Biochemist: This site on a bacterial DUF2241 domain-containing protein puts a strand beside a helix, with nonpolar side chains among charged ones. How does a minibinder cover the greasy parts while accommodating the polar groups?

The target sequence is: MSGETDLKTLMQTMTARLDASVYVFATLVSDTIPADITPRMMFEENEGTTYILKQSDAKRHNLPHEFPCKMITLDVHSSLEAVGFIAQISGALAEEGMGVNPVSGFYHDHLFVPLGKEADAMRILAQLSEPQI

The starting binder is: GPTFGVEKADYSSVSPEDRARLEALADRLRRGDLSRRQAADVLAALYALERDIEERTGGAAQPYVRIVLRSN

In silico complex, binder last:
Amino acid sequence: MSGETDLKTLMQTMTARLDASVYVFATLVSDTIPADITPRMMFEENEGTTYILKQSDAKRHNLPHEFPCKMITLDVHSSLEAVGFIAQISGALAEEGMGVNPVSGFYHDHLFVPLGKEADAMRILAQLSEPQI
Amino acid sequence: GPTFGVEKADYSSVSPEDRARLEALADRLRRGDLSRRQAADVLAALYALERDIEERTGGAAQPYVRIVLRSN
Repeated sequence: MSGETDLKTLMQTMTARLDASVYVFATLVSDTIPADITPRMMFEENEGTTYILKQSDAKRHNLPHEFPCKMITLDVHSSLEAVGFIAQISGALAEEGMGVNPVSGFYHDHLFVPLGKEADAMRILAQLSEPQI
Repeated sequence: GPTFGVEKADYSSVSPEDRARLEALADRLRRGDLSRRQAADVLAALYALERDIEERTGGAAQPYVRIVLRSN
């Protein structure tokens, strides 16, 4: 199967779920986040550990945080073999002036888009899902 | 073609008046008869209203909605 054919099929069959929560990026130097927080992402860096977690959790615990954002989860069946899938989506969002932070999980790709741009992001995903004329 | 829908909503924390406004927008999406552009406009209005409610109540009201886009 060609990469272009696979990408069109993935775009035309994907489901995108816009999560209800507002997320933020936080960084902690200590090894431990508060026990009542379940982060969406954790990544160790030399300067500390980066987390993506709910804005409400960051505010409740007075954690320094940046980039209020919304999470869109892409539900596709062959993402492991989908060459260029996230790159094409990120490119389309960038053409509309939207920065995006993709996170590729074991099961799904997730997009963290700026708060206030979530409707535009979903509209762009819908455009990408349209059959080619 | 692609359609937007409401996968889950919880408006129990908002006033009856605000709940009615949120439900009216969510119901437009649930009907599934909107064009892509119309659905995106409704989605933008829904999240703008959510933000307004959270601001007006100082965070005491926390409306919840999860939106889904289905391609086929």

Structural biologist: We can compare each mutant with the incumbent, the best design so far. All structures and binding outcomes here are computer predictions, not measurements.

Biochemist: Does E7R+A40E in the binder gain affinity?

Structural biologist: No, predicted affinity falls sharply. Originally, E7 on the binder's first strand forms a salt bridge with target R17, and A40 on its second helix touches target R123. The mutant has no reliable placement. Arginine may repel R17, but the substitutions aren't separated.

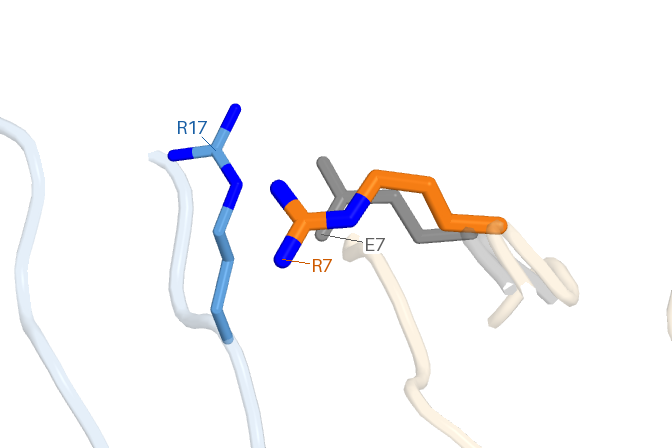
E7R beside target R17, overlaid on the earlier pose, with the old side chain gray, the new one orange and target residues blue. Dashes in these pictures mark polar contacts in a single prediction; the description keeps to bonds found in a majority of the models.

Biochemist: After E7R+A40L, how well does it bind?

Structural biologist: Probably far less well, again without a trustworthy bound structure. The shared charge reversal is a suspect, although both mutants also enlarge A40, which could crowd the target helix.

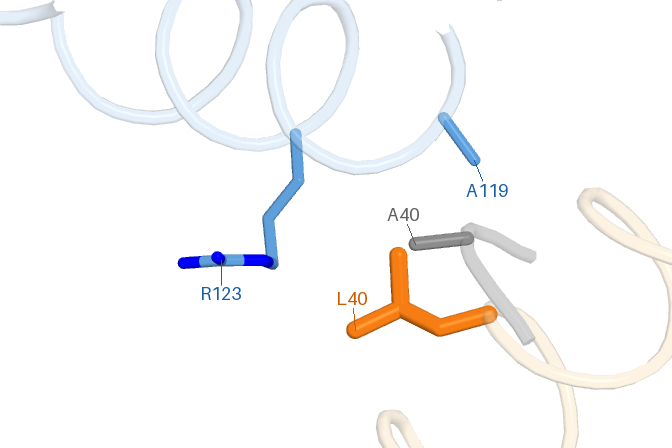
A40L with target A119 and R123.

Biochemist: What's the verdict on L43I+S71N?

Structural biologist: Favorable: predicted binding improves greatly, making this the incumbent. On the second helix, L43 meets target L18, A119 and M122, while isoleucine keeps only A119. In the terminal loop, N71 retains serine's contacts with target Q12 and T13 and a hydrogen bond to the M14 backbone, but loses the main-chain pairing with M14 and the bond to target S129. These contacts don't explain the gain.

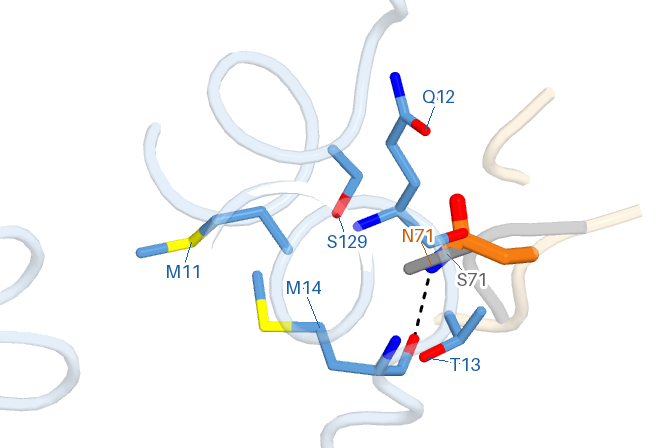
S71N with target Q12, T13, M14 and S129.

Biochemist: How's binding affected by R66W+N71Y?

Structural biologist: Very negatively, in the prediction. On the binder's second strand, R66 only grazes the target, whereas tryptophan rests against target A20. Y71 keeps target Q12 but loses T13 and the M14 hydrogen bond. Either bulky ring could be responsible.

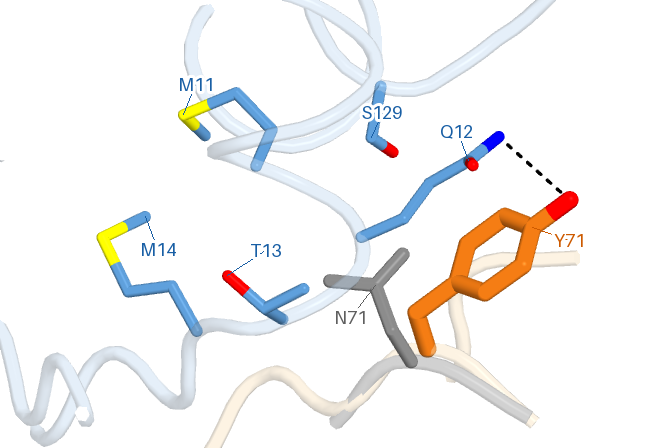
N71Y with target Q12, T13 and M14.

Biochemist: What's the binding verdict on Y47W+R66V?

Structural biologist: Unfavorable: weaker predicted binding. Y47, on the second helix, lies against target L18 and K70. Tryptophan keeps K70 and trades L18 for target V22, L115 and E118, while V66 reaches target R17. Touching more residues needn't mean fitting better.

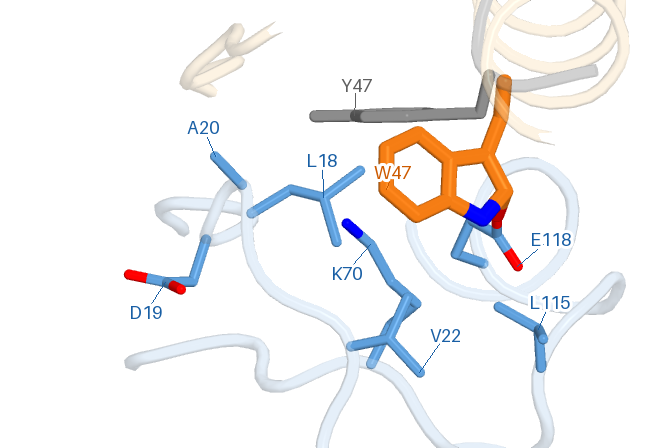
Y47W with target L18, V22, K70, L115 and E118.

Biochemist: Does F4W+V65L raise affinity?

Structural biologist: No, computed affinity drops steeply, and the binder's position becomes uncertain. In the incumbent, first-strand F4 covers target M122 and A126, while second-strand V65 hardly engages. Tryptophan may be too large against that helix, though leucine could contribute.

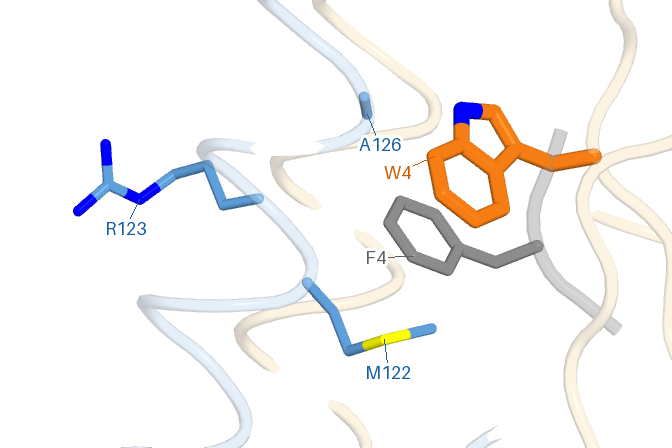
F4W with target M122, R123 and A126.

Biochemist: How well does it bind after R36A+R66E?

Structural biologist: Probably better, so both substitutions carry forward. R36, on the second helix, touches target A126 and Q127 and forms a salt bridge with E130. Alanine gives those up and sits against target R123. E66 stays peripheral. Reducing positive charge near target R123 and R17 might outweigh the lost bridge.

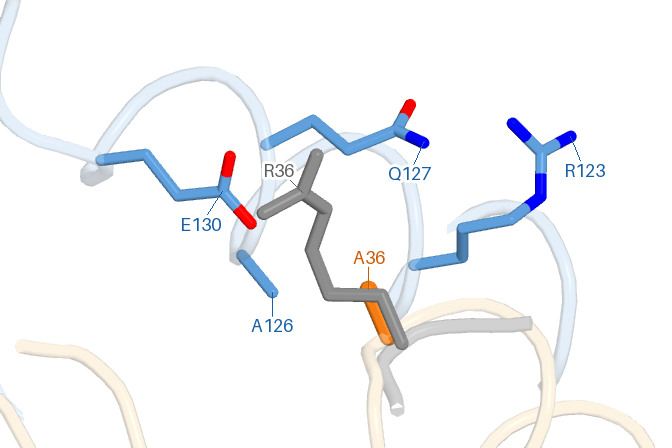
R36A with target R123, A126, Q127 and E130.

Biochemist: What's the verdict on Y47M+V65T?

Structural biologist: Neutral. Predicted binding is about the same, and the incumbent stays. Position 47 swaps target L18 for E118, and position 65 remains marginal. An aromatic ring at 47 seems dispensable, at least alongside T65.

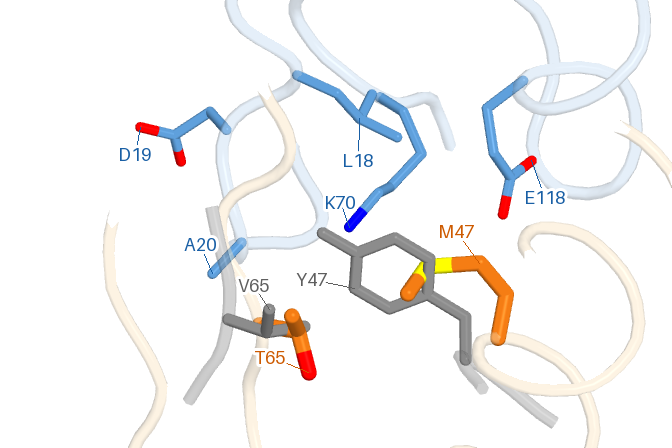
Y47M+V65T with target L18, A20, K70 and E118.

Biochemist: How does F4V+L69G affect binding?

Structural biologist: It's expected to suffer badly. L69, on the second strand, nestles among target A16, L125 and A126. Glycine preserves its backbone hydrogen bond to A16 but has no side chain to bury, and V4 loses steady contact with the target. Binder N71 also changes partners. Lost nonpolar burial is a plausible cause.

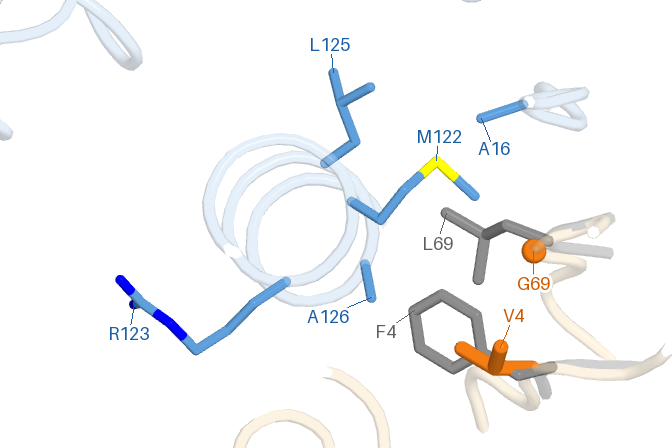
F4V+L69G with target A16, M122, L125 and A126.

Biochemist: And the binding verdict on F4I+V65T?

Structural biologist: Favorable: stronger modelled binding, and a new incumbent. I4 keeps target M122 but releases A126, while T65, like valine, only skims the surface. Binder I43 now reaches target M122, and binder Y47 reaches target E118. Isoleucine may let its neighbors settle closer, but I can't assign it the credit alone.

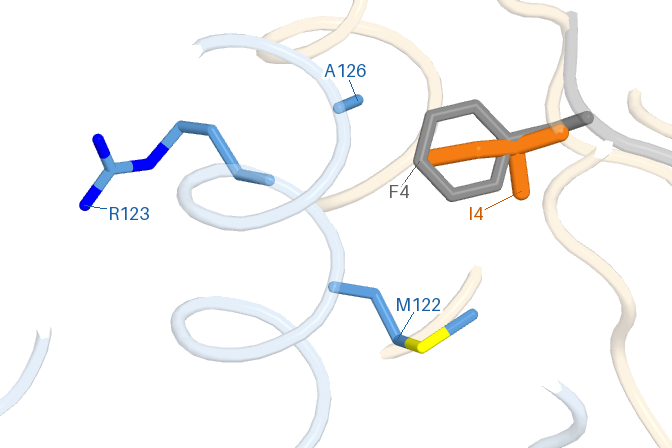
F4I with target M122, R123 and A126.

Biochemist: Is E66D+L69F a gain-of-affinity mutant?

Structural biologist: No, predicted affinity is much lower. F69 keeps leucine's contacts and adds target M14 and S129, but binder I43 loses target M122. Unlike the loosely placed glutamate, D66 bonds to the target A20 backbone and lies close to negatively charged D19. Crowding and repulsion are both possible.

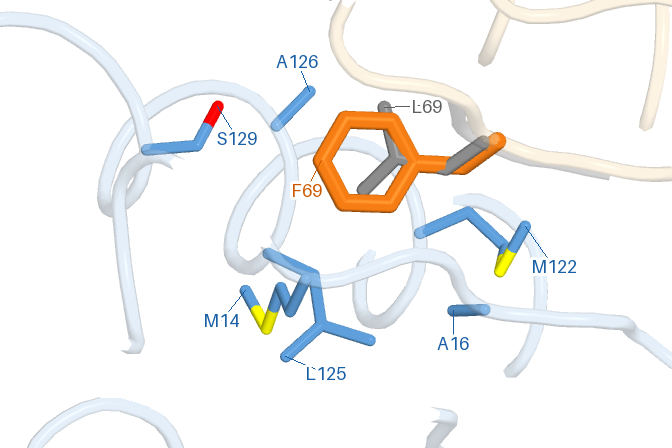
L69F with target M14, A16, L125, A126 and S129.

Biochemist: After L69P+N71S, how well does it bind?

Structural biologist: Probably much less well, with no dependable bound arrangement. Proline lacks the amide hydrogen used in strand pairing, so it could disrupt the backbone link between binder L69 and target A16. Serine also replaces an asparagine that, in this incumbent, bonds to target M14 and S129.

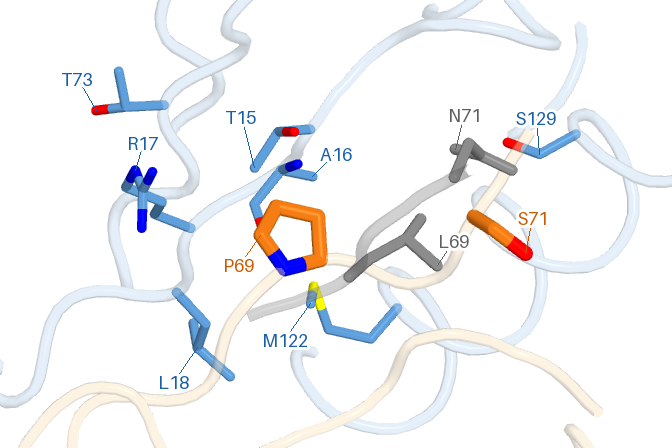
L69P+N71S overlaid on the earlier pose, with target T15, A16, M122 and S129.

Biochemist: What's the verdict on R37E+R70L?

Structural biologist: Neutral, with computed binding essentially unchanged, so neither is kept. Binder R37, on the second helix, sits near target R123, and binder R70, on the second strand, near target R17. Glutamate instead hydrogen-bonds to target Q127, and leucine brushes target T15. Perhaps water already screens those like charges.

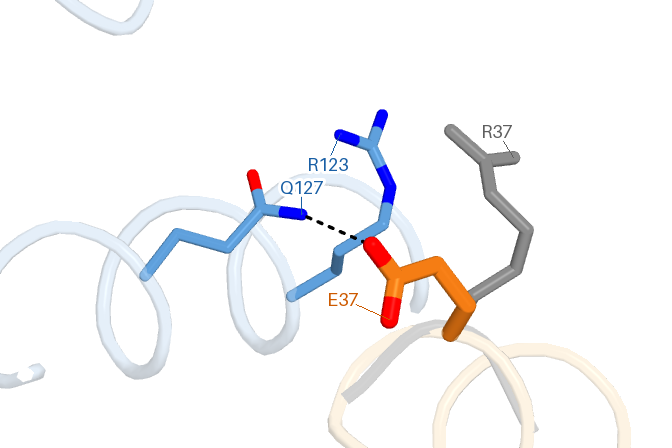
R37E with target R123 and Q127.

Biochemist: How's binding affected by L69Y+R70W?

Structural biologist: The predicted effect is strongly negative. Y69 keeps the strand pairing and adds hydrogen bonds to target M11 and S129, but leaves target L125. W70 sheds arginine's proximity to target R17 yet makes little contact, and binder N71 loses its bond to target M14. Tyrosine may be too long for leucine's space.

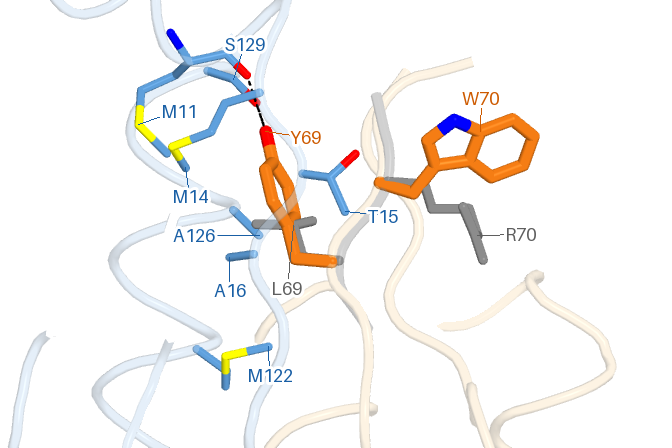
L69Y+R70W with target M11, M14, T15, A16 and S129.

Biochemist: What's the binding verdict on Y47W+N71T?

Structural biologist: Unfavorable: far weaker predicted binding. W47 meets the same target residues as tyrosine. T71 bonds to the target backbone at Q12 and M14 but loses T13 and S129. Both mutants carrying W47 fare worse, which casts suspicion on tryptophan without isolating it.

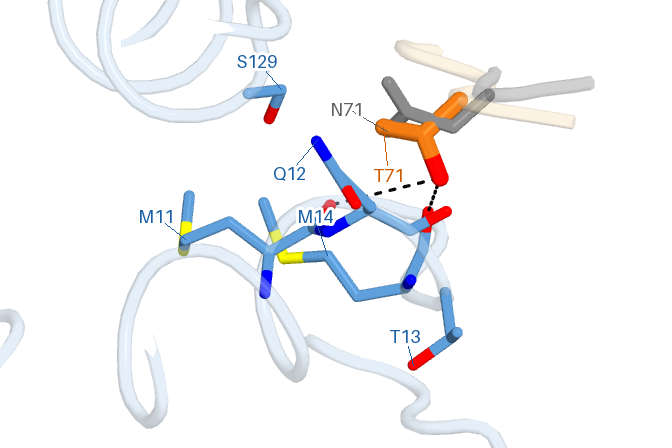
N71T with target Q12, T13, M14 and S129.

Biochemist: Does T65V+V68T improve affinity?

Structural biologist: No, it reduces modelled affinity. Position 65 makes scant contact either way. On the second strand, V68 leans on target R17, whereas threonine bonds to the target A16 backbone. Nonpolar contact along the arginine may be worth more, or losing T65 may matter.

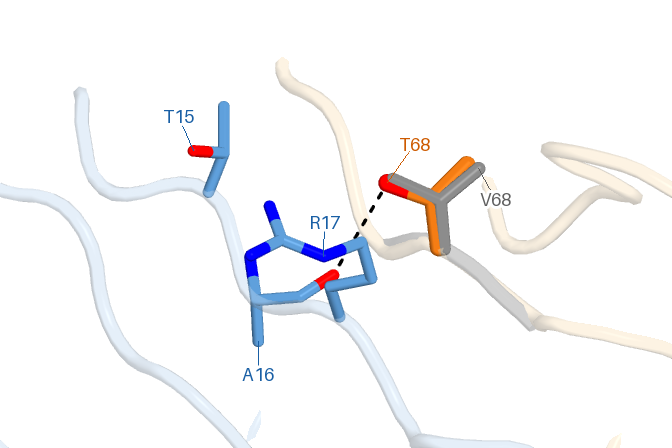
V68T with target T15, A16 and R17.

Biochemist: How well does it bind with E7A+I43H?

Structural biologist: Probably less well. A7 loses the salt bridge to target R17, although binder E66 takes it over. H43 keeps target A119 but exchanges M122 for E118. A polar ring may suit that methionine poorly, and the replacement bridge may not compensate fully.

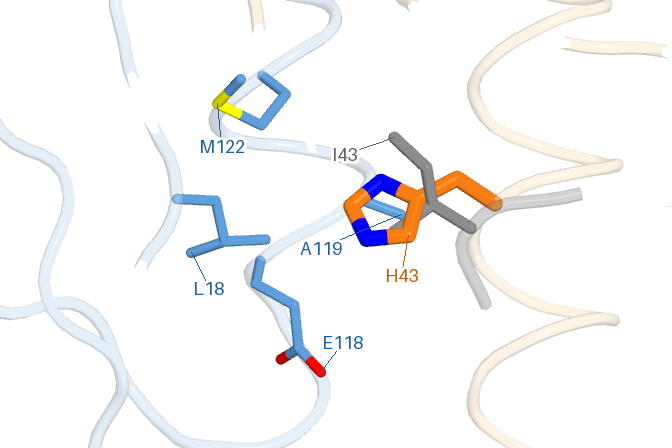
I43H with target E118, A119 and M122.

Biochemist: What's the verdict on Y64V+N71Y?

Structural biologist: Neutral: predicted binding hardly changes, and the incumbent stands. Second-strand V64 touches target A20 as tyrosine does. Y71 rests against target Q12 and S129 without asparagine's hydrogen bonds, so those seem nonessential. That points toward W66 in the R66W+N71Y loss, though the backgrounds differ.

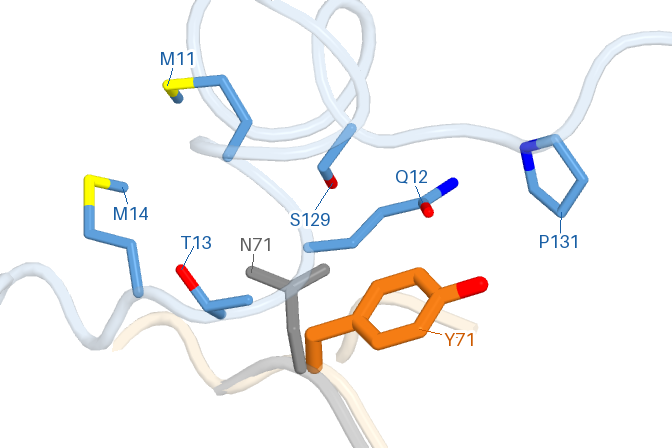
N71Y with target Q12, T13, M14 and S129.

Biochemist: Which design comes out best overall?

Structural biologist: The one carrying F4I+R36A+L43I+V65T+R66E+S71N, which is predicted to bind far better than the start and has a confidently modelled interface.

Its sequence is: GPTIGVEKADYSSVSPEDRARLEALADRLRRGDLSARQAADVIAALYALERDIEERTGGAAQPYTEIVLRNN

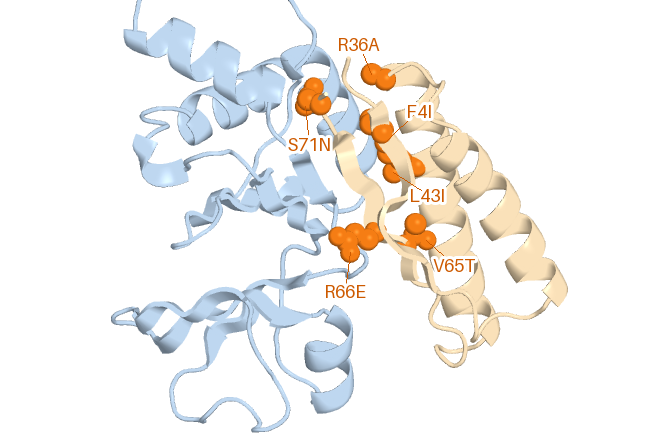
The final complex, with the target pale blue, the binder pale orange and side chains that differ from the start as orange spheres.

Biochemist: So what does this target want from a binder?

Structural biologist: The predictions favor a binder strand whose I67 and L69 pair with the target backbone at L18 and A16. Around it they favor medium-sized aliphatic side chains: L69 against target L125 and A126, I4 and I43 against target M122, and V68 along target R17, which also takes a salt bridge from binder E7. Small residues suit binder positions 36 and 40 beside target R123. Binder Y47 and N71 serve well, though each can be replaced in some combinations, and the favored design has polar T65 and E66 at the fringe.

Because the substitutions come in pairs, single-position advice remains an inference. Still, the predictions favor avoiding glycine, proline or aromatic rings at binder position 69, tryptophan at 4, 47 or 66, and arginine at 7 combined with a larger residue at 40.